Side-chain swaps in an antibody Fv modelled against a bacterial carrier domain

The target, a carrier domain-containing protein from Gammaproteobacteria: MNIATVVNSVIGELTDFEIDRITEQTLISDIHLVSLDYVSIQVALKKELGISIDVNKLPTANLNTIGEFYQFCREASV

The starting Fv: VH: QVQLQESGPGLVAPSQSLSITCTVSGFSLTSYDVNWVRQPPGKGLEWLGMIYPKGGTYYNSALKSRLSISKDNSKSQVFLKMNSLHTDDTARYYCARQYWFILDYWGQGTTLTVSS VL: DIVLTQSPASLSASVGETVTITCRASGNVYNFLAWYQQKQGKSPQLLVYYASSLADGVPSRFSGSGSGTQYSLKINSLQPEDFGSYYCQHLLTPPWTFGGGTKLEIK

Predicted starting complex, target first:
Amino acid sequence: MNIATVVNSVIGELTDFEIDRITEQTLISDIHLVSLDYVSIQVALKKELGISIDVNKLPTANLNTIGEFYQFCREASV
Amino acid sequence: QVQLQESGPGLVAPSQSLSITCTVSGFSLTSYDVNWVRQPPGKGLEWLGMIYPKGGTYYNSALKSRLSISKDNSKSQVFLKMNSLHTDDTARYYCARQYWFILDYWGQGTTLTVSS
Amino acid sequence: DIVLTQSPASLSASVGETVTITCRASGNVYNFLAWYQQKQGKSPQLLVYYASSLADGVPSRFSGSGSGTQYSLKINSLQPEDFGSYYCQHLLTPPWTFGGGTKLEIK
Repeated sequence: MNIATVVNSVIGELTDFEIDRITEQTLISDIHLVSLDYVSIQVALKKELGISIDVNKLPTANLNTIGEFYQFCREASV
Repeated sequence: QVQLQESGPGLVAPSQSLSITCTVSGFSLTSYDVNWVRQPPGKGLEWLGMIYPKGGTYYNSALKSRLSISKDNSKSQVFLKMNSLHTDDTARYYCARQYWFILDYWGQGTTLTVSS
Repeated sequence: DIVLTQSPASLSASVGETVTITCRASGNVYNFLAWYQQKQGKSPQLLVYYASSLADGVPSRFSGSGSGTQYSLKINSLQPEDFGSYYCQHLLTPPWTFGGGTKLEIK
């Protein structure tokens, strides 16, 4: 299971966004995530992949697309 | 330069409806959320609702039946409509830009007085 | 809905003093808590986000702290421009409610 699969699964559970339409160029702002959804993603990434993301860094990481969010998560994996 | 500017009717009679306009510049409504907040004279801030880039909305639970938020991306305008006004709706109304979990820019606010 | 209770509702202090304002949430807000300053007659301005991160241009004499349901804003060595009202807000899930506010007055 990879980062994109884990993240998109959480998006599909928590939002009405059609996850089949997600590409790496999909804008994060189009998905309508709230702060609690990012907590759910953080928990899922830790549980499934052992990855710990720092939510505090999101506003300063210059993330616009979901592909950039996946890379943010990859960079958090040690 | 990011700016938000509210405009509205100023004075409205009870039981009527109002529309307040938030005109934005320096950013696109297709990329940022916009929130509405009000402040009755001498009182605290009350969150009213918000609109997403694609048009989804959330509202204050107590006011939801009377509120509607919409926008026109091409005009850079966000609209707050409120029905069935009463004197307790007298307040200064603000719009604010949201980026992630931050309300970073606020308008100057516009005063609405509801008086019979 | 998550309710935010600020205390104190008001306080008076002198320039140079250190003050602390608290915000208690009715449920865990996972550090998605912001602090705003509002000077009389002006719009609110963001001071702190994510419980402890200072917004751009905010002096280092301001600091936020806390976790879970208990959060604080500390102002070291008060300056004349710090007098006004302070509000907390959670941004976990809608509705994004505000605390009742704290009015900080000069003696």

Numbering runs sequentially along each chain, without an antibody scheme. Every structure and every verdict on binding came from prediction, not measurement.

The site spanned two stretches of helix and loop on the target, Leu27 to Val39 and Val55 to Leu63. At the start, heavy-chain CDR-H3 gathered around target Pro59, while CDR-H2 met Asp30 and His32. Light-chain CDR-L1 and CDR-L3 covered target Val34 to Val39, and CDR-L2 reached Val55 and Asn56. A script chose the swaps, making each on the running best.

The first design was heavy-chain p.Gly56Pro, and its predicted binding was stronger than that of the starting Fv. In CDR-H2, glycine had only grazed target His32, whereas the proline ring rested against it. Heavy-chain Pro53 also gained contact with target Ser29, and Lys54 with His32. Proline adds nonpolar surface and restricts the backbone, so it may have steadied the loop against the target. This became the running best.

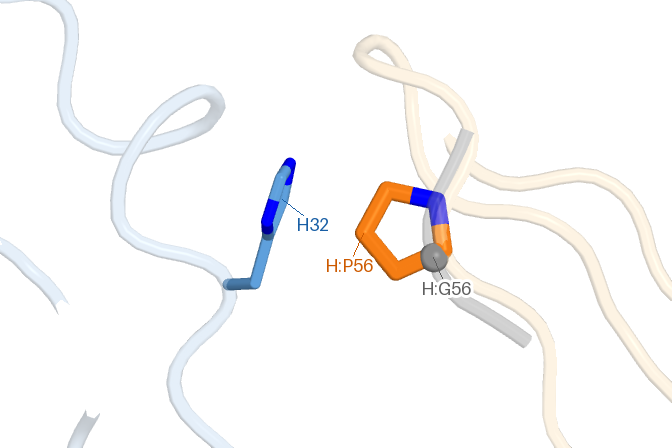
Heavy-chain p.Gly56Pro beside target His32, with the old side chain gray, the new one orange and target residues blue. In every panel, a dashed line is a polar contact in that particular model; the discussion ignores those that don't recur across predictions.

For light-chain p.Leu92His, in CDR-L3, the computation gave much weaker binding. Leucine had formed main-chain hydrogen bonds with target Ser35 and Leu36 and had nestled against Leu36. Histidine added hydrogen bonding to Ser35 but lost Leu36. Light-chain Leu91 and Thr93 lost their holds on Ser35 and Leu36 respectively, and heavy-chain Lys54 left His32, although heavy-chain Tyr99 gained target Asn62 and Leu63. The new polar contacts apparently could not repay the loss of a snug nonpolar fit. Leucine stayed.

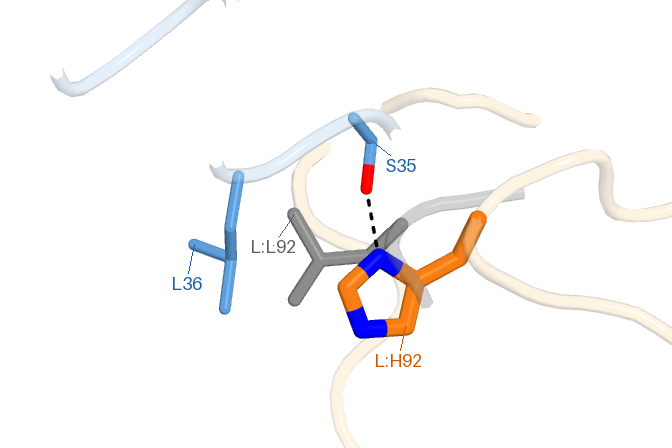
Light-chain p.Leu92His with target Ser35 and Leu36.

The neighbouring swap, light-chain p.Leu91Lys, was predicted to lower affinity and was dropped. Both residues hydrogen-bonded to target Ser35 through their backbone, so the contacts did not explain the loss. One possibility is that a charge was poorly accommodated so near the interface.

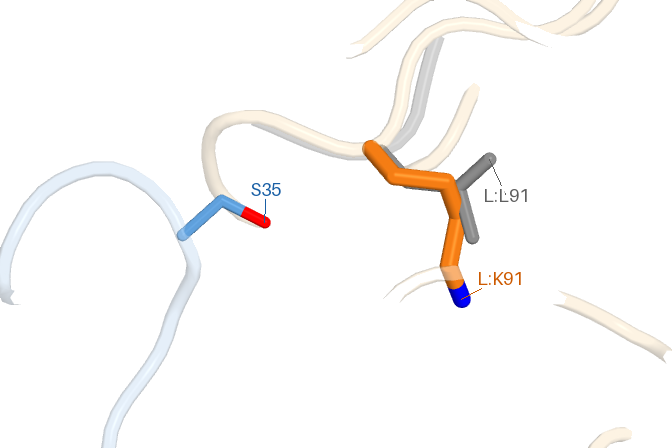
Light-chain p.Leu91Lys with target Ser35.

With heavy-chain p.Phe101Val, the modelled association was far weaker than in the running best. This CDR-H3 phenylalanine had lain against target Val55 and Pro59. The valine design yielded no reliable pose, so its contacts could not be read. Valine is also hydrophobic, but it is short and branched, and probably could not fill the space the ring had occupied. Phenylalanine was retained.

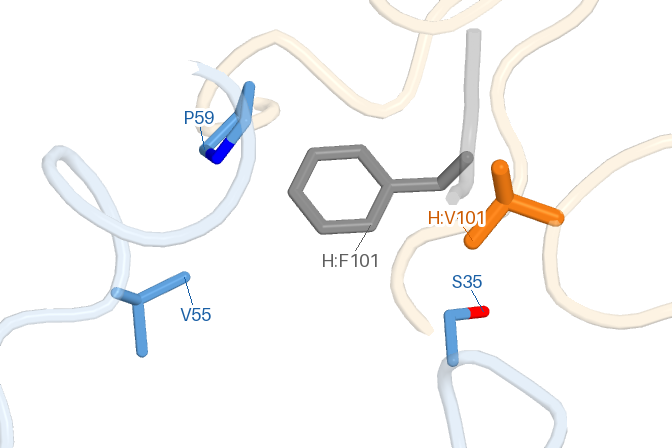
Heavy-chain p.Phe101Val with target Ser35, Val55 and Pro59.

Following heavy-chain p.Tyr52Trp, predicted binding was enhanced. Tyrosine in CDR-H2 had leaned on target His32; tryptophan kept that contact and extended to Val34. Its larger ring system plausibly covered more of this partly nonpolar loop. The design, now carrying Pro56 and Trp52, became the running best.

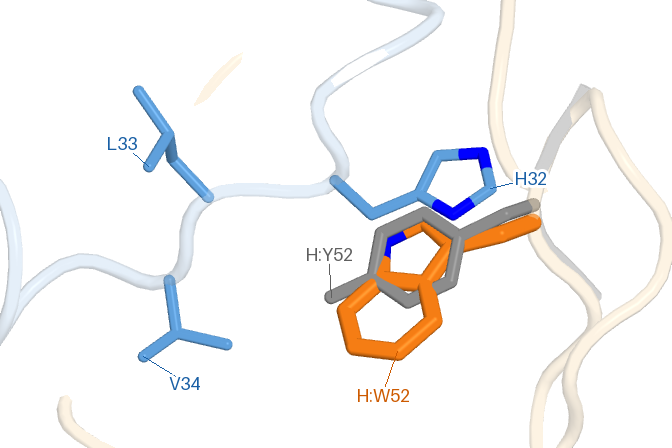
Heavy-chain p.Tyr52Trp with target His32, Leu33 and Val34.

Computed binding strength for heavy-chain p.Ser31Asn seemed level with the running best. Serine in CDR-H1 had brushed target Ser29, and asparagine brushed both Ser29 and Leu27. Neither engaged firmly, as might be expected of small polar residues at the rim, and the swap was not kept.

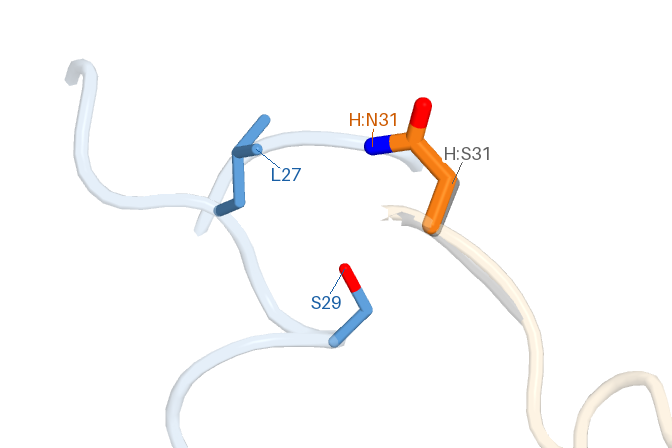
Heavy-chain p.Ser31Asn with target Leu27 and Ser29.

The calculation for light-chain p.Phe32Arg gave far weaker binding. In CDR-L1, phenylalanine had sat against target Ser35, Val39 and Val55, bridging both stretches of the site. With arginine, the complex could not be placed with confidence. A flexible, charged side chain was presumably a poor substitute for a broad ring between two valines, and the swap was discarded.

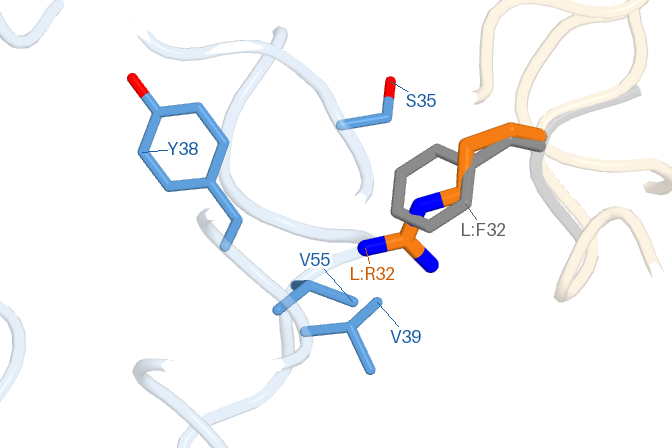
Light-chain p.Phe32Arg with target Ser35, Tyr38, Val39 and Val55.

Heavy-chain p.Tyr99Phe was predicted to preserve affinity. Either ring at this CDR-H3 position lay against target Pro59, though light-chain Tyr49 lost its own contact with that proline. The tyrosine hydroxyl therefore seemed to contribute little. The running best was unchanged.

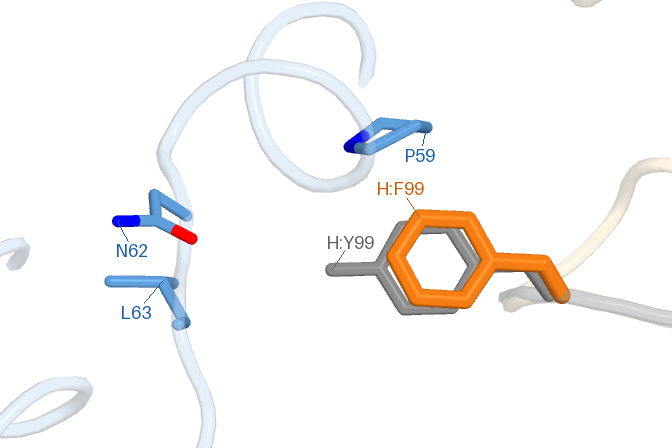
Heavy-chain p.Tyr99Phe with target Pro59, Asn62 and Leu63.

In the light-chain p.Phe32Leu design, modelled binding was much weaker than in the running best. Leucine still met target Ser35 but reached neither Val39 nor Val55. Light-chain Thr93 also lost target Leu36, while heavy-chain Phe101 gained Leu58. Taken with the arginine result, this suggested that the position needed the size and flat shape of the ring, and that hydrophobicity alone was insufficient. Phe32 stayed.

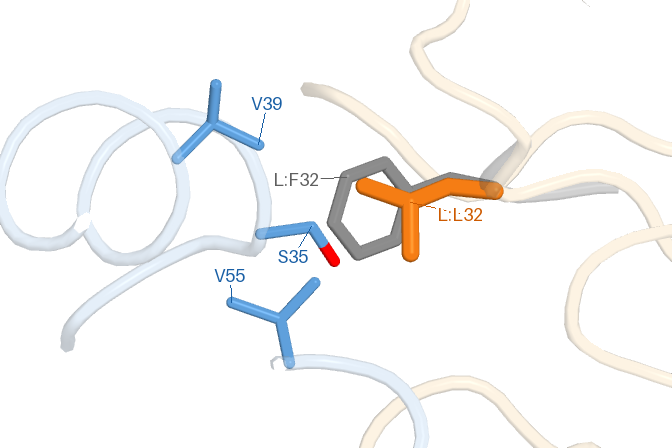
Light-chain p.Phe32Leu with target Ser35, Val39 and Val55.

After heavy-chain p.Thr30Ser, predicted binding was essentially unaltered. This CDR-H1 threonine had only skimmed target Ser29 and Asp30, and serine skimmed Ser29 alone. Removing a methyl group so far out on the edge apparently cost little, and the swap was not carried forward.

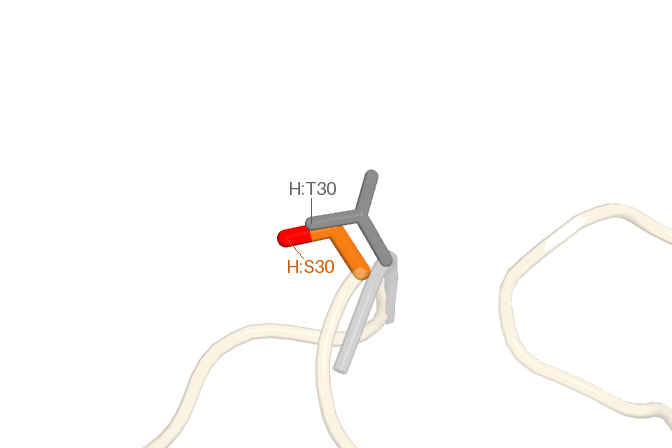
Heavy-chain p.Thr30Ser, with no target residue near enough to be drawn.

Predicted binding strength for heavy-chain p.Pro53Lys was higher than for the running best. Proline in CDR-H2 had pressed on target Ser29, which lysine only grazed. Heavy-chain Lys54 traded its contacts with target Asp30 and His32 for one with Ser29, and light-chain Tyr30 gained target Leu36. These mixed changes gave no clear explanation. Removing proline may have let the loop resettle, or the added positive charge may have suited the region near Asp30. Lys53 joined the running best.

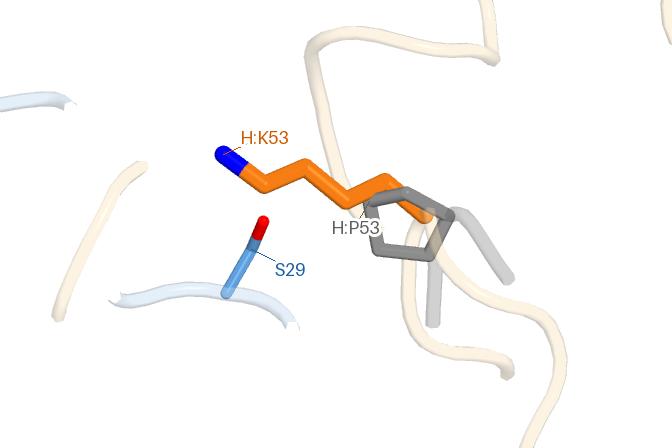
Heavy-chain p.Pro53Lys near target Ser29, with the previous binder superimposed on the new pose.

For light-chain p.Thr93Gln, computed binding was about the same. Threonine in CDR-L3 had rested on target Leu36, whereas the longer glutamine made only glancing contact with Val34 and Leu36. That suggested the threonine contact was worth little, but with no gain the swap was set aside.

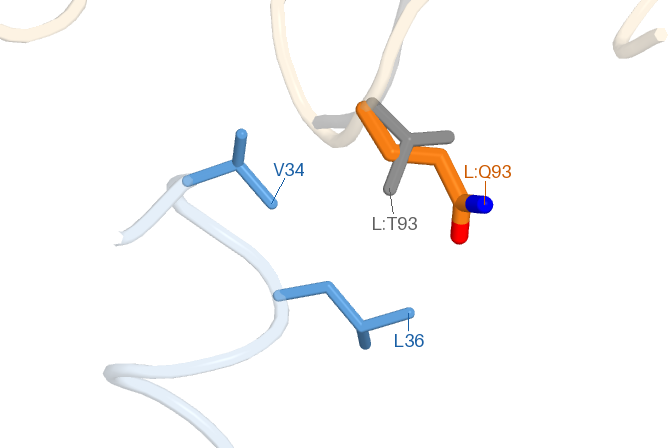
Light-chain p.Thr93Gln with target Val34 and Leu36.

Light-chain p.Trp96Tyr, also in CDR-L3, was predicted to enhance affinity. Tryptophan had made no consistent contact with the target, tyrosine just reached Val34, and light-chain Thr93 slipped off target Leu36. Direct contacts hardly accounted for the gain. This position usually lies where the heavy and light chains meet, so a smaller ring may have helped the surrounding loops settle. The design became the running best.

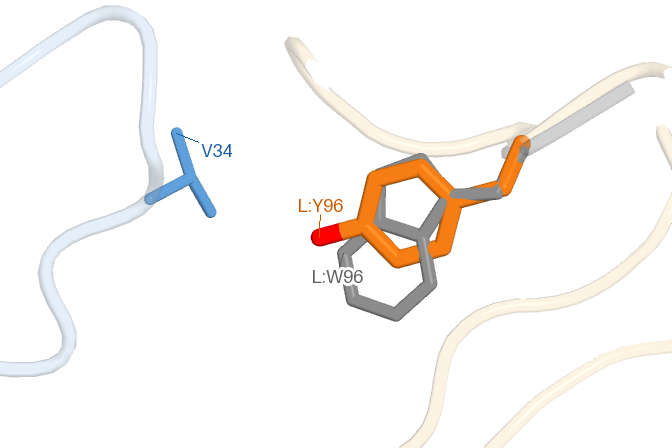
Light-chain p.Trp96Tyr with target Val34.

With heavy-chain p.Trp52Tyr, which restored the original residue, modelled binding was about as strong as in the running best. Tryptophan had covered target His32, Leu33 and Val34. Tyrosine kept His32, lay against Ser29 and hydrogen-bonded to the Ser29 backbone. Those new contacts may have offset the lost nonpolar coverage, so the earlier advantage of tryptophan seemed to depend on the surrounding residues. Trp52 was kept.

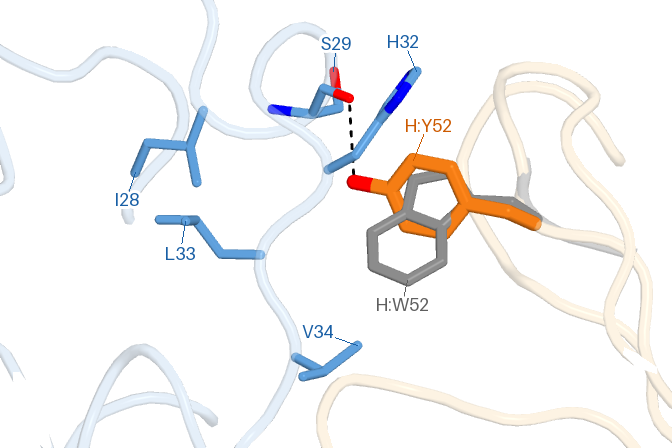
Heavy-chain p.Trp52Tyr with target Ile28, Ser29, His32, Leu33 and Val34.

Following light-chain p.Thr93Val, predicted binding was effectively unchanged. Threonine by then only brushed target Val34, while the similarly shaped but nonpolar valine settled against Leu36. As with glutamine, contact between this position and Leu36 seemed to matter little, and threonine remained.

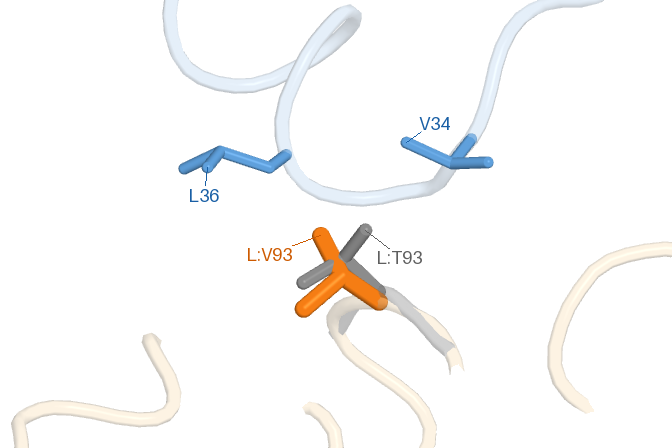
Light-chain p.Thr93Val with target Val34 and Leu36.

The best design overall carried heavy-chain p.Tyr52Trp, p.Pro53Lys and p.Gly56Pro with light-chain p.Trp96Tyr. It was predicted to bind far better than the starting Fv, and its interface was modelled with confidence. In that model, heavy-chain Lys53 and Lys54 both lay against target Ser29, and Lys54 formed a salt bridge with Asp30.

Its sequence was: VH: QVQLQESGPGLVAPSQSLSITCTVSGFSLTSYDVNWVRQPPGKGLEWLGMIWKKGPTYYNSALKSRLSISKDNSKSQVFLKMNSLHTDDTARYYCARQYWFILDYWGQGTTLTVSS VL: DIVLTQSPASLSASVGETVTITCRASGNVYNFLAWYQQKQGKSPQLLVYYASSLADGVPSRFSGSGSGTQYSLKINSLQPEDFGSYYCQHLLTPPYTFGGGTKLEIK

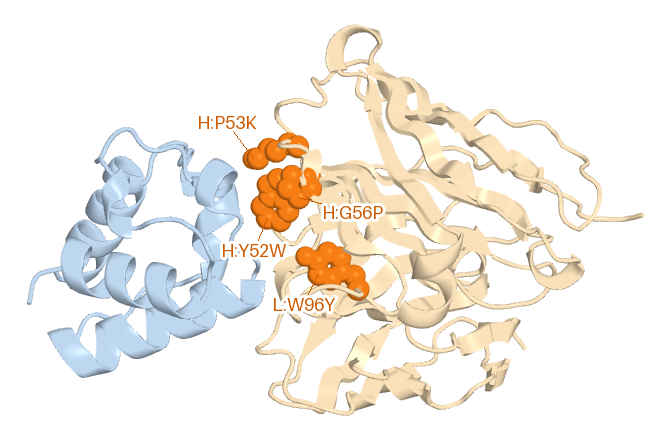
The whole final complex, with the target pale blue, the binder pale orange and side chains that differ from the start as orange spheres.

For this target, the predictions favored large aromatic side chains on the nonpolar patch: light-chain Phe32 across target Val39 and Val55, and heavy-chain Phe101 on Val55 and Pro59. They also favored light-chain Leu92 against target Leu36, with the backbones of Leu91 and Leu92 hydrogen-bonded to Ser35. Heavy-chain Trp100 on target Tyr38, Leu58 and Pro59, and the light-chain Ser53 hydrogen bond to Asn56, were present at start and finish but went untested.

Around target Ser29 to Val34, the predictions favored heavy-chain proline at 56, lysine at 53 and an aromatic ring at 52, along with tyrosine at light-chain 96. Heavy-chain positions 30, 31 and 99 and light-chain 93 tolerated the swaps tried without benefit. The changes to avoid, on these predictions, were shrinking either central phenylalanine and putting charged or polar side chains at light-chain 32, 91 or 92, even when new hydrogen bonds came with them.